# Designing a minibinder against YtxJ

The binder covers a surface of YtxJ, a bacillithiol system redox-active protein from Cytophagales, made mostly of loops and an adjoining strand. The patch mixes acidic, basic and aromatic side chains. Every structure and outcome described here is computed rather than measured.

Target sequence: MFKNLFGSGSEKKSTKSIPWETLQTAAQFGELISSSQKQPVLIFKHSTRCAVSVSVLARLEQSWEAEEMKGIKPYFLDLIRFREVSDLVAEKLKILHESPQVILVLNGEAFYEDSHYGILYEEIKAALANA

Starting binder, 81 residues: QRRSRRRRSRGGGRTREERIRDRYYNYIRLAPALRVDYEKGELSDEDKRNLTVAKNFLKEYFPDDPNYQKLKEFYDKVFGQ

Structure prediction before any mutation:
Amino acid sequence: MFKNLFGSGSEKKSTKSIPWETLQTAAQFGELISSSQKQPVLIFKHSTRCAVSVSVLARLEQSWEAEEMKGIKPYFLDLIRFREVSDLVAEKLKILHESPQVILVLNGEAFYEDSHYGILYEEIKAALANA
Amino acid sequence: QRRSRRRRSRGGGRTREERIRDRYYNYIRLAPALRVDYEKGELSDEDKRNLTVAKNFLKEYFPDDPNYQKLKEFYDKVFGQ
Repeated sequence: MFKNLFGSGSEKKSTKSIPWETLQTAAQFGELISSSQKQPVLIFKHSTRCAVSVSVLARLEQSWEAEEMKGIKPYFLDLIRFREVSDLVAEKLKILHESPQVILVLNGEAFYEDSHYGILYEEIKAALANA
Repeated sequence: QRRSRRRRSRGGGRTREERIRDRYYNYIRLAPALRVDYEKGELSDEDKRNLTVAKNFLKEYFPDDPNYQKLKEFYDKVFGQ
């Protein structure tokens, strides 16, 4: 029963963790597109080597309100490690690649995107309200 | 002092022109951060991609803007003009 509890856990100290799904394969992108038929999907493209991306992600996670976003499926894309998937996202959604970048998807189509310092929780929330 | 941002009382119903203006300021704000990284020898390949996107956007929508000219000069320096 108690075996390797630390193996399950990033530290449980983060009370504002975004419940990220990972986006690392073309198959997972297919699942994302299917899920977007039922609920809005958020893609966050992150560059681990970019101070702007690190800062913007931290701000988004600090601002995130889980109750407000229960109907949203958030996906995290490490674009340095999974460049082919990042290119697939840009191609299929017809969104020019930037990093960091947020993309909102519904019914297989992007309906909002922003990048860099334009990535703000309140703008994402507003875009969802208008979808 | 941003003349484009009054307020967003209605949650994101921005016109195309407002979106272009917001993107302009986003890129103008990004450029100094990239310049600092360039001067440190720390401009990554992704940073260079971001610089290219910003430069092309300003070329298309703001070709006579002094900030486009400054961004283009920086772009040329980075890519060996």

Initially, the binder's second helix lies against target E98, E113 and S115 to Y117, while its third helix reaches target L79, R83 and L96 to S99. All mutations are in the binder, and each variant is built on the best design so far and compared with it.

## Variant 1: D47E

With D47E, the binder is expected to bind about as tightly. The longer acid on the third helix still only grazes target C50, and now brushes target R49 as well. Binder N50 loses a hydrogen bond to target S99. The starting design stays.

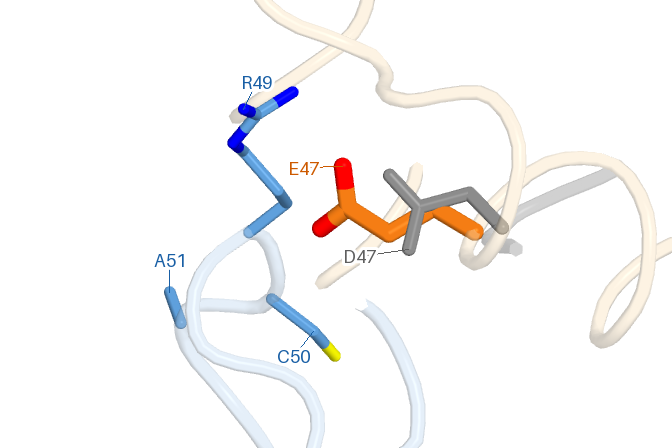
D47E beside target R49, C50 and A51, with the old side chain gray, the new one orange and target residues blue. Each close-up shows one of several predicted models, with close polar atoms joined by dashes; the text goes by what most predictions agree on, which may be fewer bonds.

## Variant 2: E46N, N50G, V53K

This variant is probably a far weaker binder, and is set aside. It adopts a different pose. N46 reaches target E98 and the S99 backbone, but cannot keep the salt bridge to target R83. G50 has no side chain to hydrogen-bond with target S99, and K53 gives up valine's packing on target L96 and E98. Any of these third-helix losses could matter.

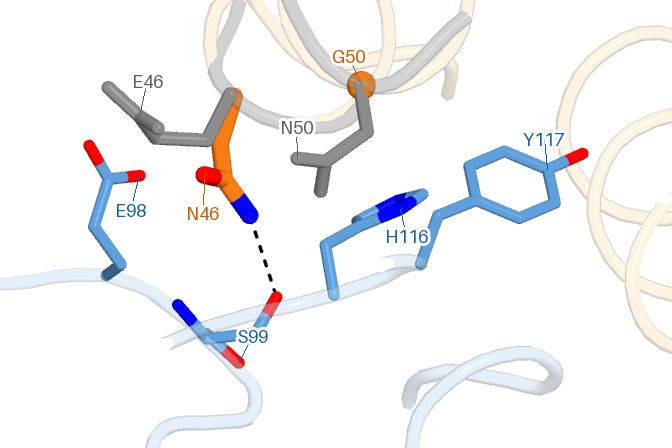
E46N and N50G near target E98, S99, H116 and Y117, with the old binder laid onto the new pose.

## Variant 3: R23K, D47E

Swapping in R23K and D47E is predicted to make a stronger binder, and both carry forward. On the second helix, K23 keeps arginine's salt bridges to target E98 and E113 and adds a hydrogen bond to target S115. E47 now packs against target C50. Since D47E alone was neutral, the lysine probably makes the difference, perhaps because its compact charged tip fits this acidic site better.

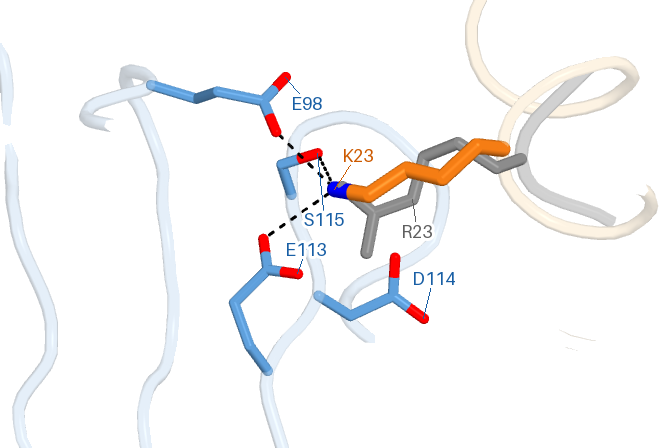
R23K among target E98, E113, D114 and S115.

## Variant 4: Y27W, V53L

The modelled interaction loses much of its strength, so neither mutation is kept. W27 still rests on target H116 but lacks the hydrogen bond that tyrosine gave target E98. L53 moves from target L96 and E98 to H97. The pose shifts, and binder N26 loses its hydrogen bonds to target S115. Either larger side chain may be too bulky here.

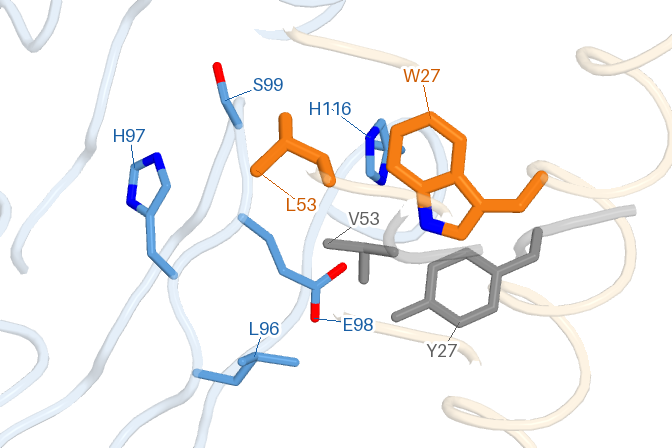
Y27W and V53L near target L96, H97, E98 and H116.

## Variant 5: R14N, D37S, E46R

Together, these mutations are predicted to impair binding severely, and are dropped. No reliable pose emerges. Previously, loop residue R14 hydrogen-bonded to the target E113 backbone, D37 had no steady contact, and E46 paired with target R83. An arginine at 46 would plausibly repel that partner, though its effect is not isolated.

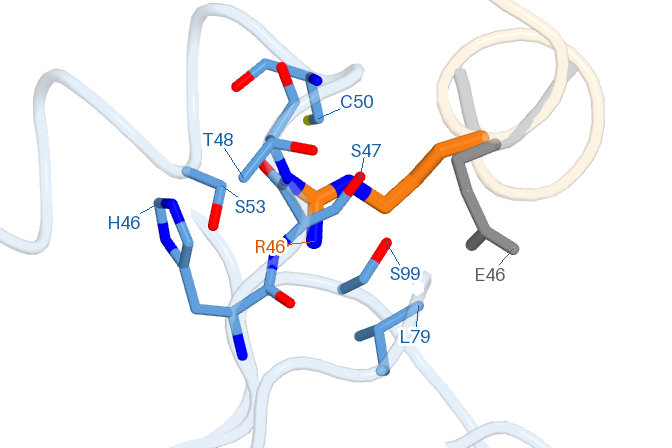
E46R, laid onto the earlier pose, near target S47, C50, L79 and S99.

## Variant 6: R29Q, Y75K

This pair appears highly unfavorable to predicted binding, and is not kept. The complex has no dependable pose. R29 had packed on target Y117, close to the like charge of target R59, while Y75 in the fourth helix had no steady target contact. These contacts do not explain so large a drop.

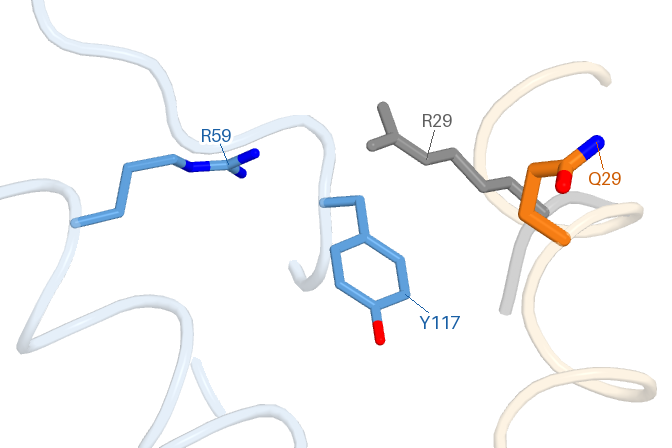
R29Q, laid onto the earlier pose, beside target R59 and Y117.

## Variant 7: R10M, Y27F, R49Y

With these mutations, the binder is expected to bind far less tightly, and they are discarded. Its placement becomes uncertain. R10 had made a backbone hydrogen bond with target N130, and binder R49 sat near the like-charged target R83. F27 lacks the hydroxyl that bonded to target E98, a possible cause that echoes Y27W, although neither was tested alone.

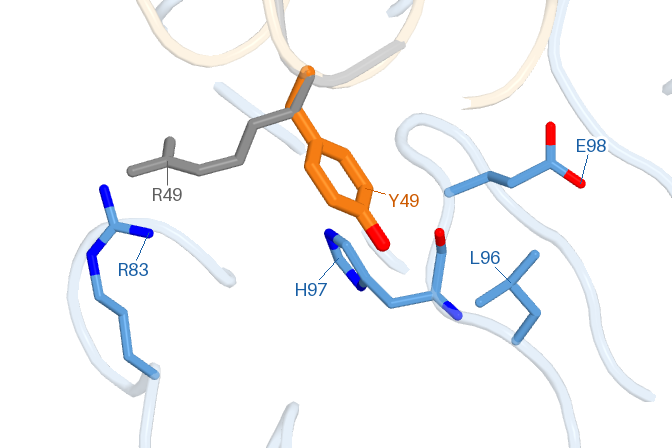
R49Y, laid onto the earlier pose, near target R83, L96, H97 and E98.

## Variant 8: R14G, E46L, R49E

This variant is probably a much weaker binder, and is set aside. No convincing pose is found. Glutamate at binder position 49 could in principle attract target R83, but L46 cannot form the existing salt bridge to it. G14 also removes the arginine that reached target E113. The individual effects remain unresolved.

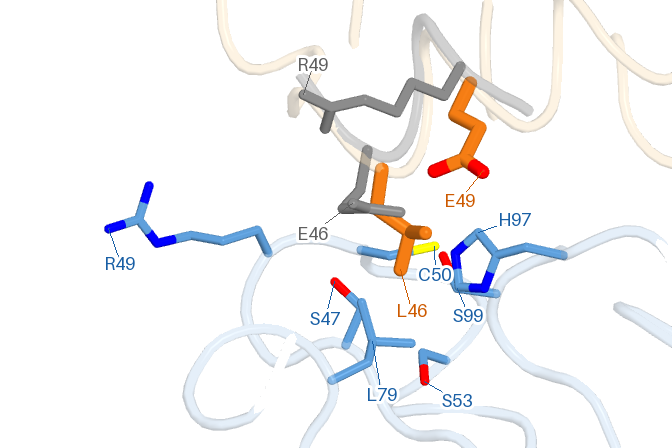
E46L and R49E, laid onto the earlier pose, near target C50, L79, H97 and S99.

## Variant 9: K23Y, R29V, A33L

Swapping these into the second helix is predicted to leave a far weaker binder, so none is kept. The pose is again unresolved. Tyrosine cannot replace lysine's charge pairing with target E98 and E113, a plausible cost. V29 shortens the side chain on target Y117, and L33 adds bulk where alanine grazed target V52 and Y117.

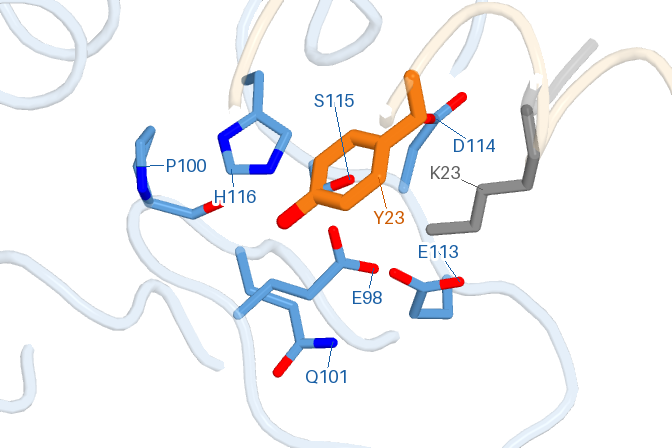
K23Y, laid onto the earlier pose, near target E98, E113, S115 and H116.

## Variant 10: S9A, R29Q, Q69K

The modelled interaction gains strength, and all three mutations carry forward. Positions 9 and 69 have no steady target contact before or after. Q29 still packs on target Y117 but no longer holds a positive charge near target R59, a likely benefit. This suggests that Y75K caused the drop in variant 6, perhaps by disturbing the binder's fold.

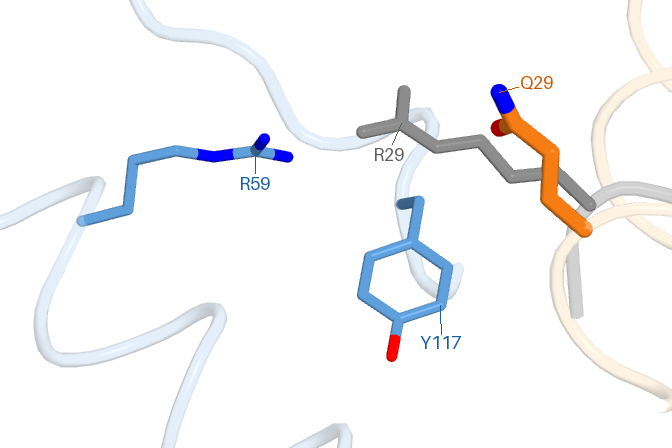
R29Q beside target R59 and Y117.

## Variant 11: R14S

R14S is predicted to impair binding severely, and arginine stays. The variant has no reliable pose. In the best design so far, R14 packs on target Y112, hydrogen-bonds to the E113 backbone and forms a salt bridge with D114. Serine has neither the reach nor the charge. Losing this apparent anchor may also have hurt variants 5 and 8.

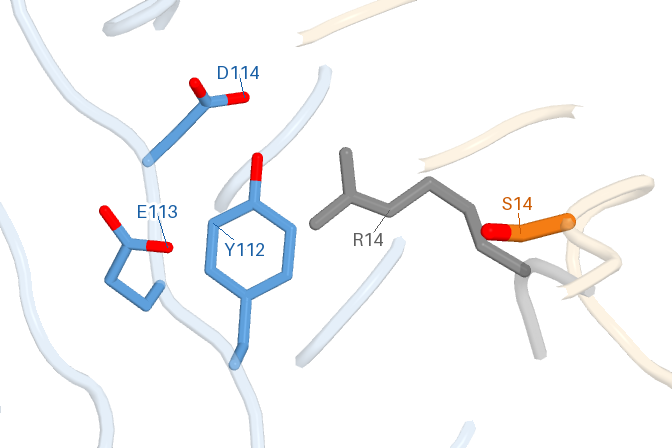
R14S, laid onto the earlier pose, beside target Y112, E113 and D114.

## Variant 12: L30V

L30V appears highly unfavorable to predicted binding, and is dropped. Leucine packs on target V52 and H116, whereas the shorter valine makes no steady contact. The pose shifts, and binder R14, K23 and N26 lose hydrogen bonds to the target strand. Leucine's reach probably helps seat the second helix.

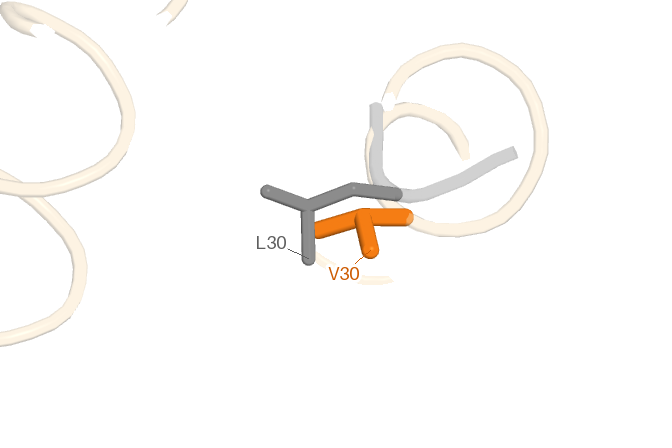
L30V, with the old binder laid onto the new pose.

## Variant 13: D37Q

With D37Q, the binder is expected to bind more tightly, and the mutation carries forward. Aspartate only grazed target A51, while glutamine packs against it. Binder A33 also settles onto target Y117, and E46 onto target C50 and I80. A longer, uncharged side chain seems to suit this small nonpolar spot.

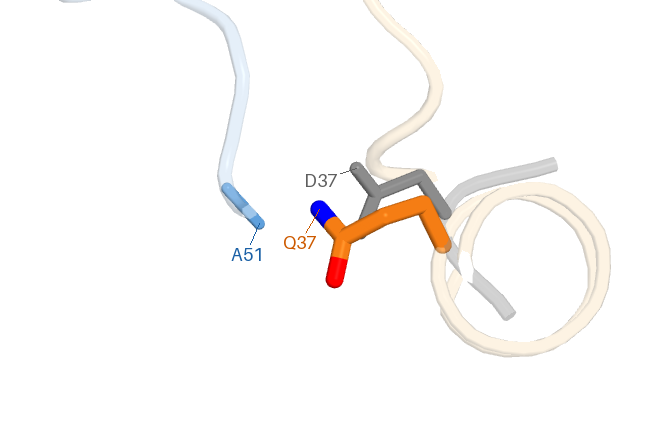
D37Q beside target A51.

## Variant 14: Q29R

This reversion is probably the weaker binder, so glutamine stays. Arginine still packs on target Y117 but returns positive charge to the vicinity of target R59. Binder N26 loses a hydrogen bond to target D114, and E46 its packing on target C50 and I80. This isolates a preference for glutamine, plausibly because it avoids repulsion.

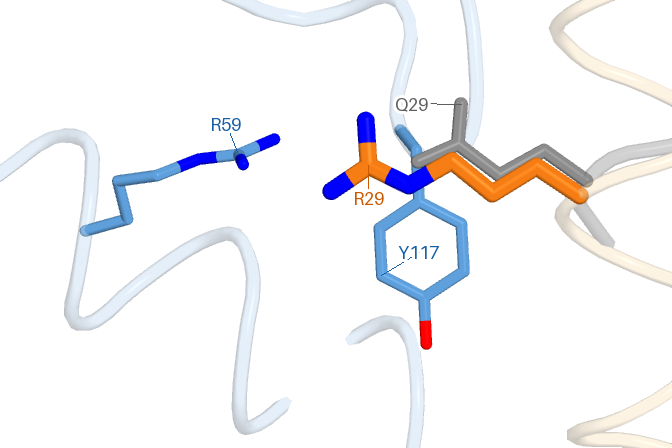
Q29R beside target R59 and Y117.

## Variant 15: R8Y, E47D

Swapping in R8Y and E47D is predicted to leave a weaker binder, and neither is kept. Y8, in the first helix, gains packing on target Y112. D47, however, only grazes target C50 and loses glutamate's hydrogen bond to the A51 backbone. Binder Q37 and S44 also lose contacts. Since aspartate and glutamate were interchangeable in variant 1, the shorter acid cannot simply be blamed.

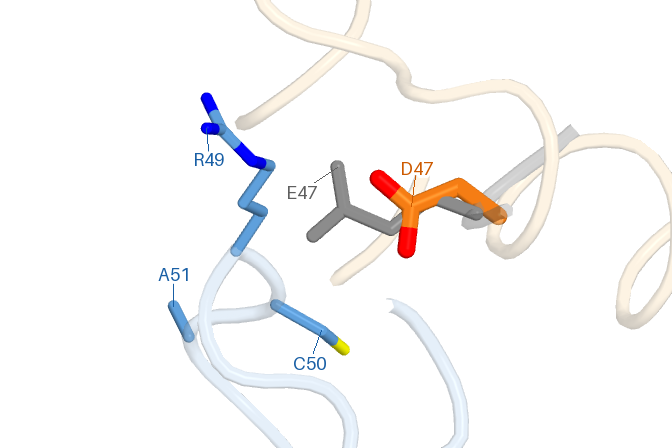
E47D beside target R49, C50 and A51.

## Variant 16: L30M, A33I, S44N

The modelled interaction loses much of its strength, and these mutations are discarded. M30 still packs on target H116, I33 touches target V52 as well as Y117, and loop residue N44 keeps a hydrogen bond to the target R49 backbone but loses the packing there. Binder N26 and Q37 lose contacts too. Added bulk may unsettle the second helix, though the contacts do not clearly explain the size of the drop.

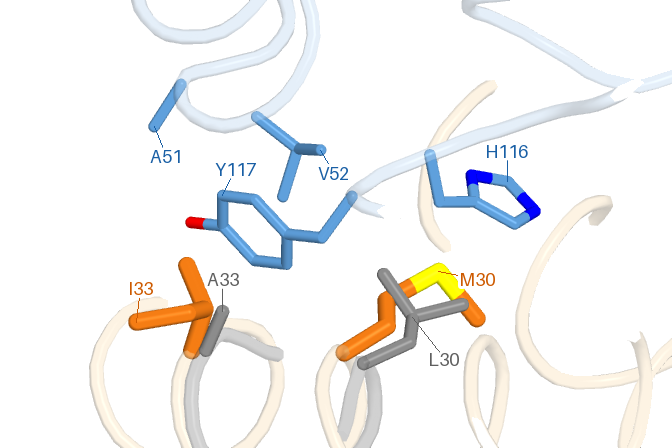
L30M and A33I near target A51, V52, H116 and Y117.

## The resulting design

Variant 13 is the overall best, carrying S9A, R23K, R29Q, D37Q, D47E and Q69K. It is predicted to bind far better than the start, with a confidently modelled interface.

Final sequence: QRRSRRRRARGGGRTREERIRDKYYNYIQLAPALRVQYEKGELSDEEKRNLTVAKNFLKEYFPDDPNYKKLKEFYDKVFGQ

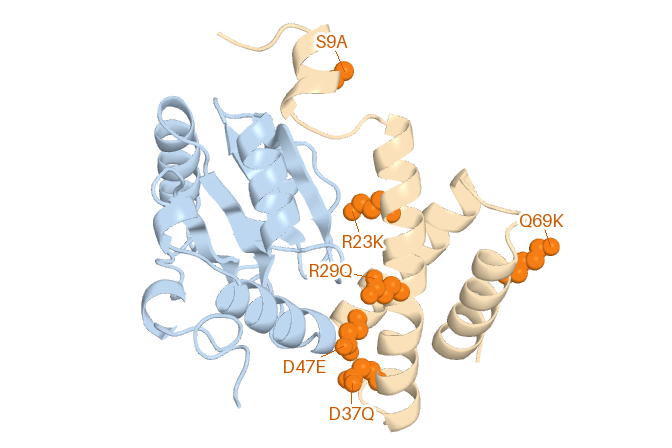
The whole final complex, with the target pale blue, the binder pale orange and side chains that differ from the start as orange spheres.

## What the predictions favor against YtxJ

The predictions favor positive charge facing the target's acidic residues: binder R14 at target D114, and K23 between target E98 and E113. Near target R59, they prefer neutral glutamine at binder position 29. Leucine at 30 suits target H116, and glutamine at 37 suits target A51. Single mutations support the choices at 14, 29, 30 and 37 most directly.

Other features are favored less directly, having changed only in combination or not at all. Binder N26 and Y27 hydrogen-bond to target S115 and E98, respectively. E46 pairs with target R83, E47 reaches target C50 and A51, N50 bonds to the target S99 backbone, and V53 rests on target E98.

The predictions argue against shortening binder R14 or L30 and against arginine at 29. More tentatively, they discourage removing the charge at 23 or 46, adding bulk at 27, 33 or 53, and replacing Y75 with lysine, even though that position makes no steady contact with the target.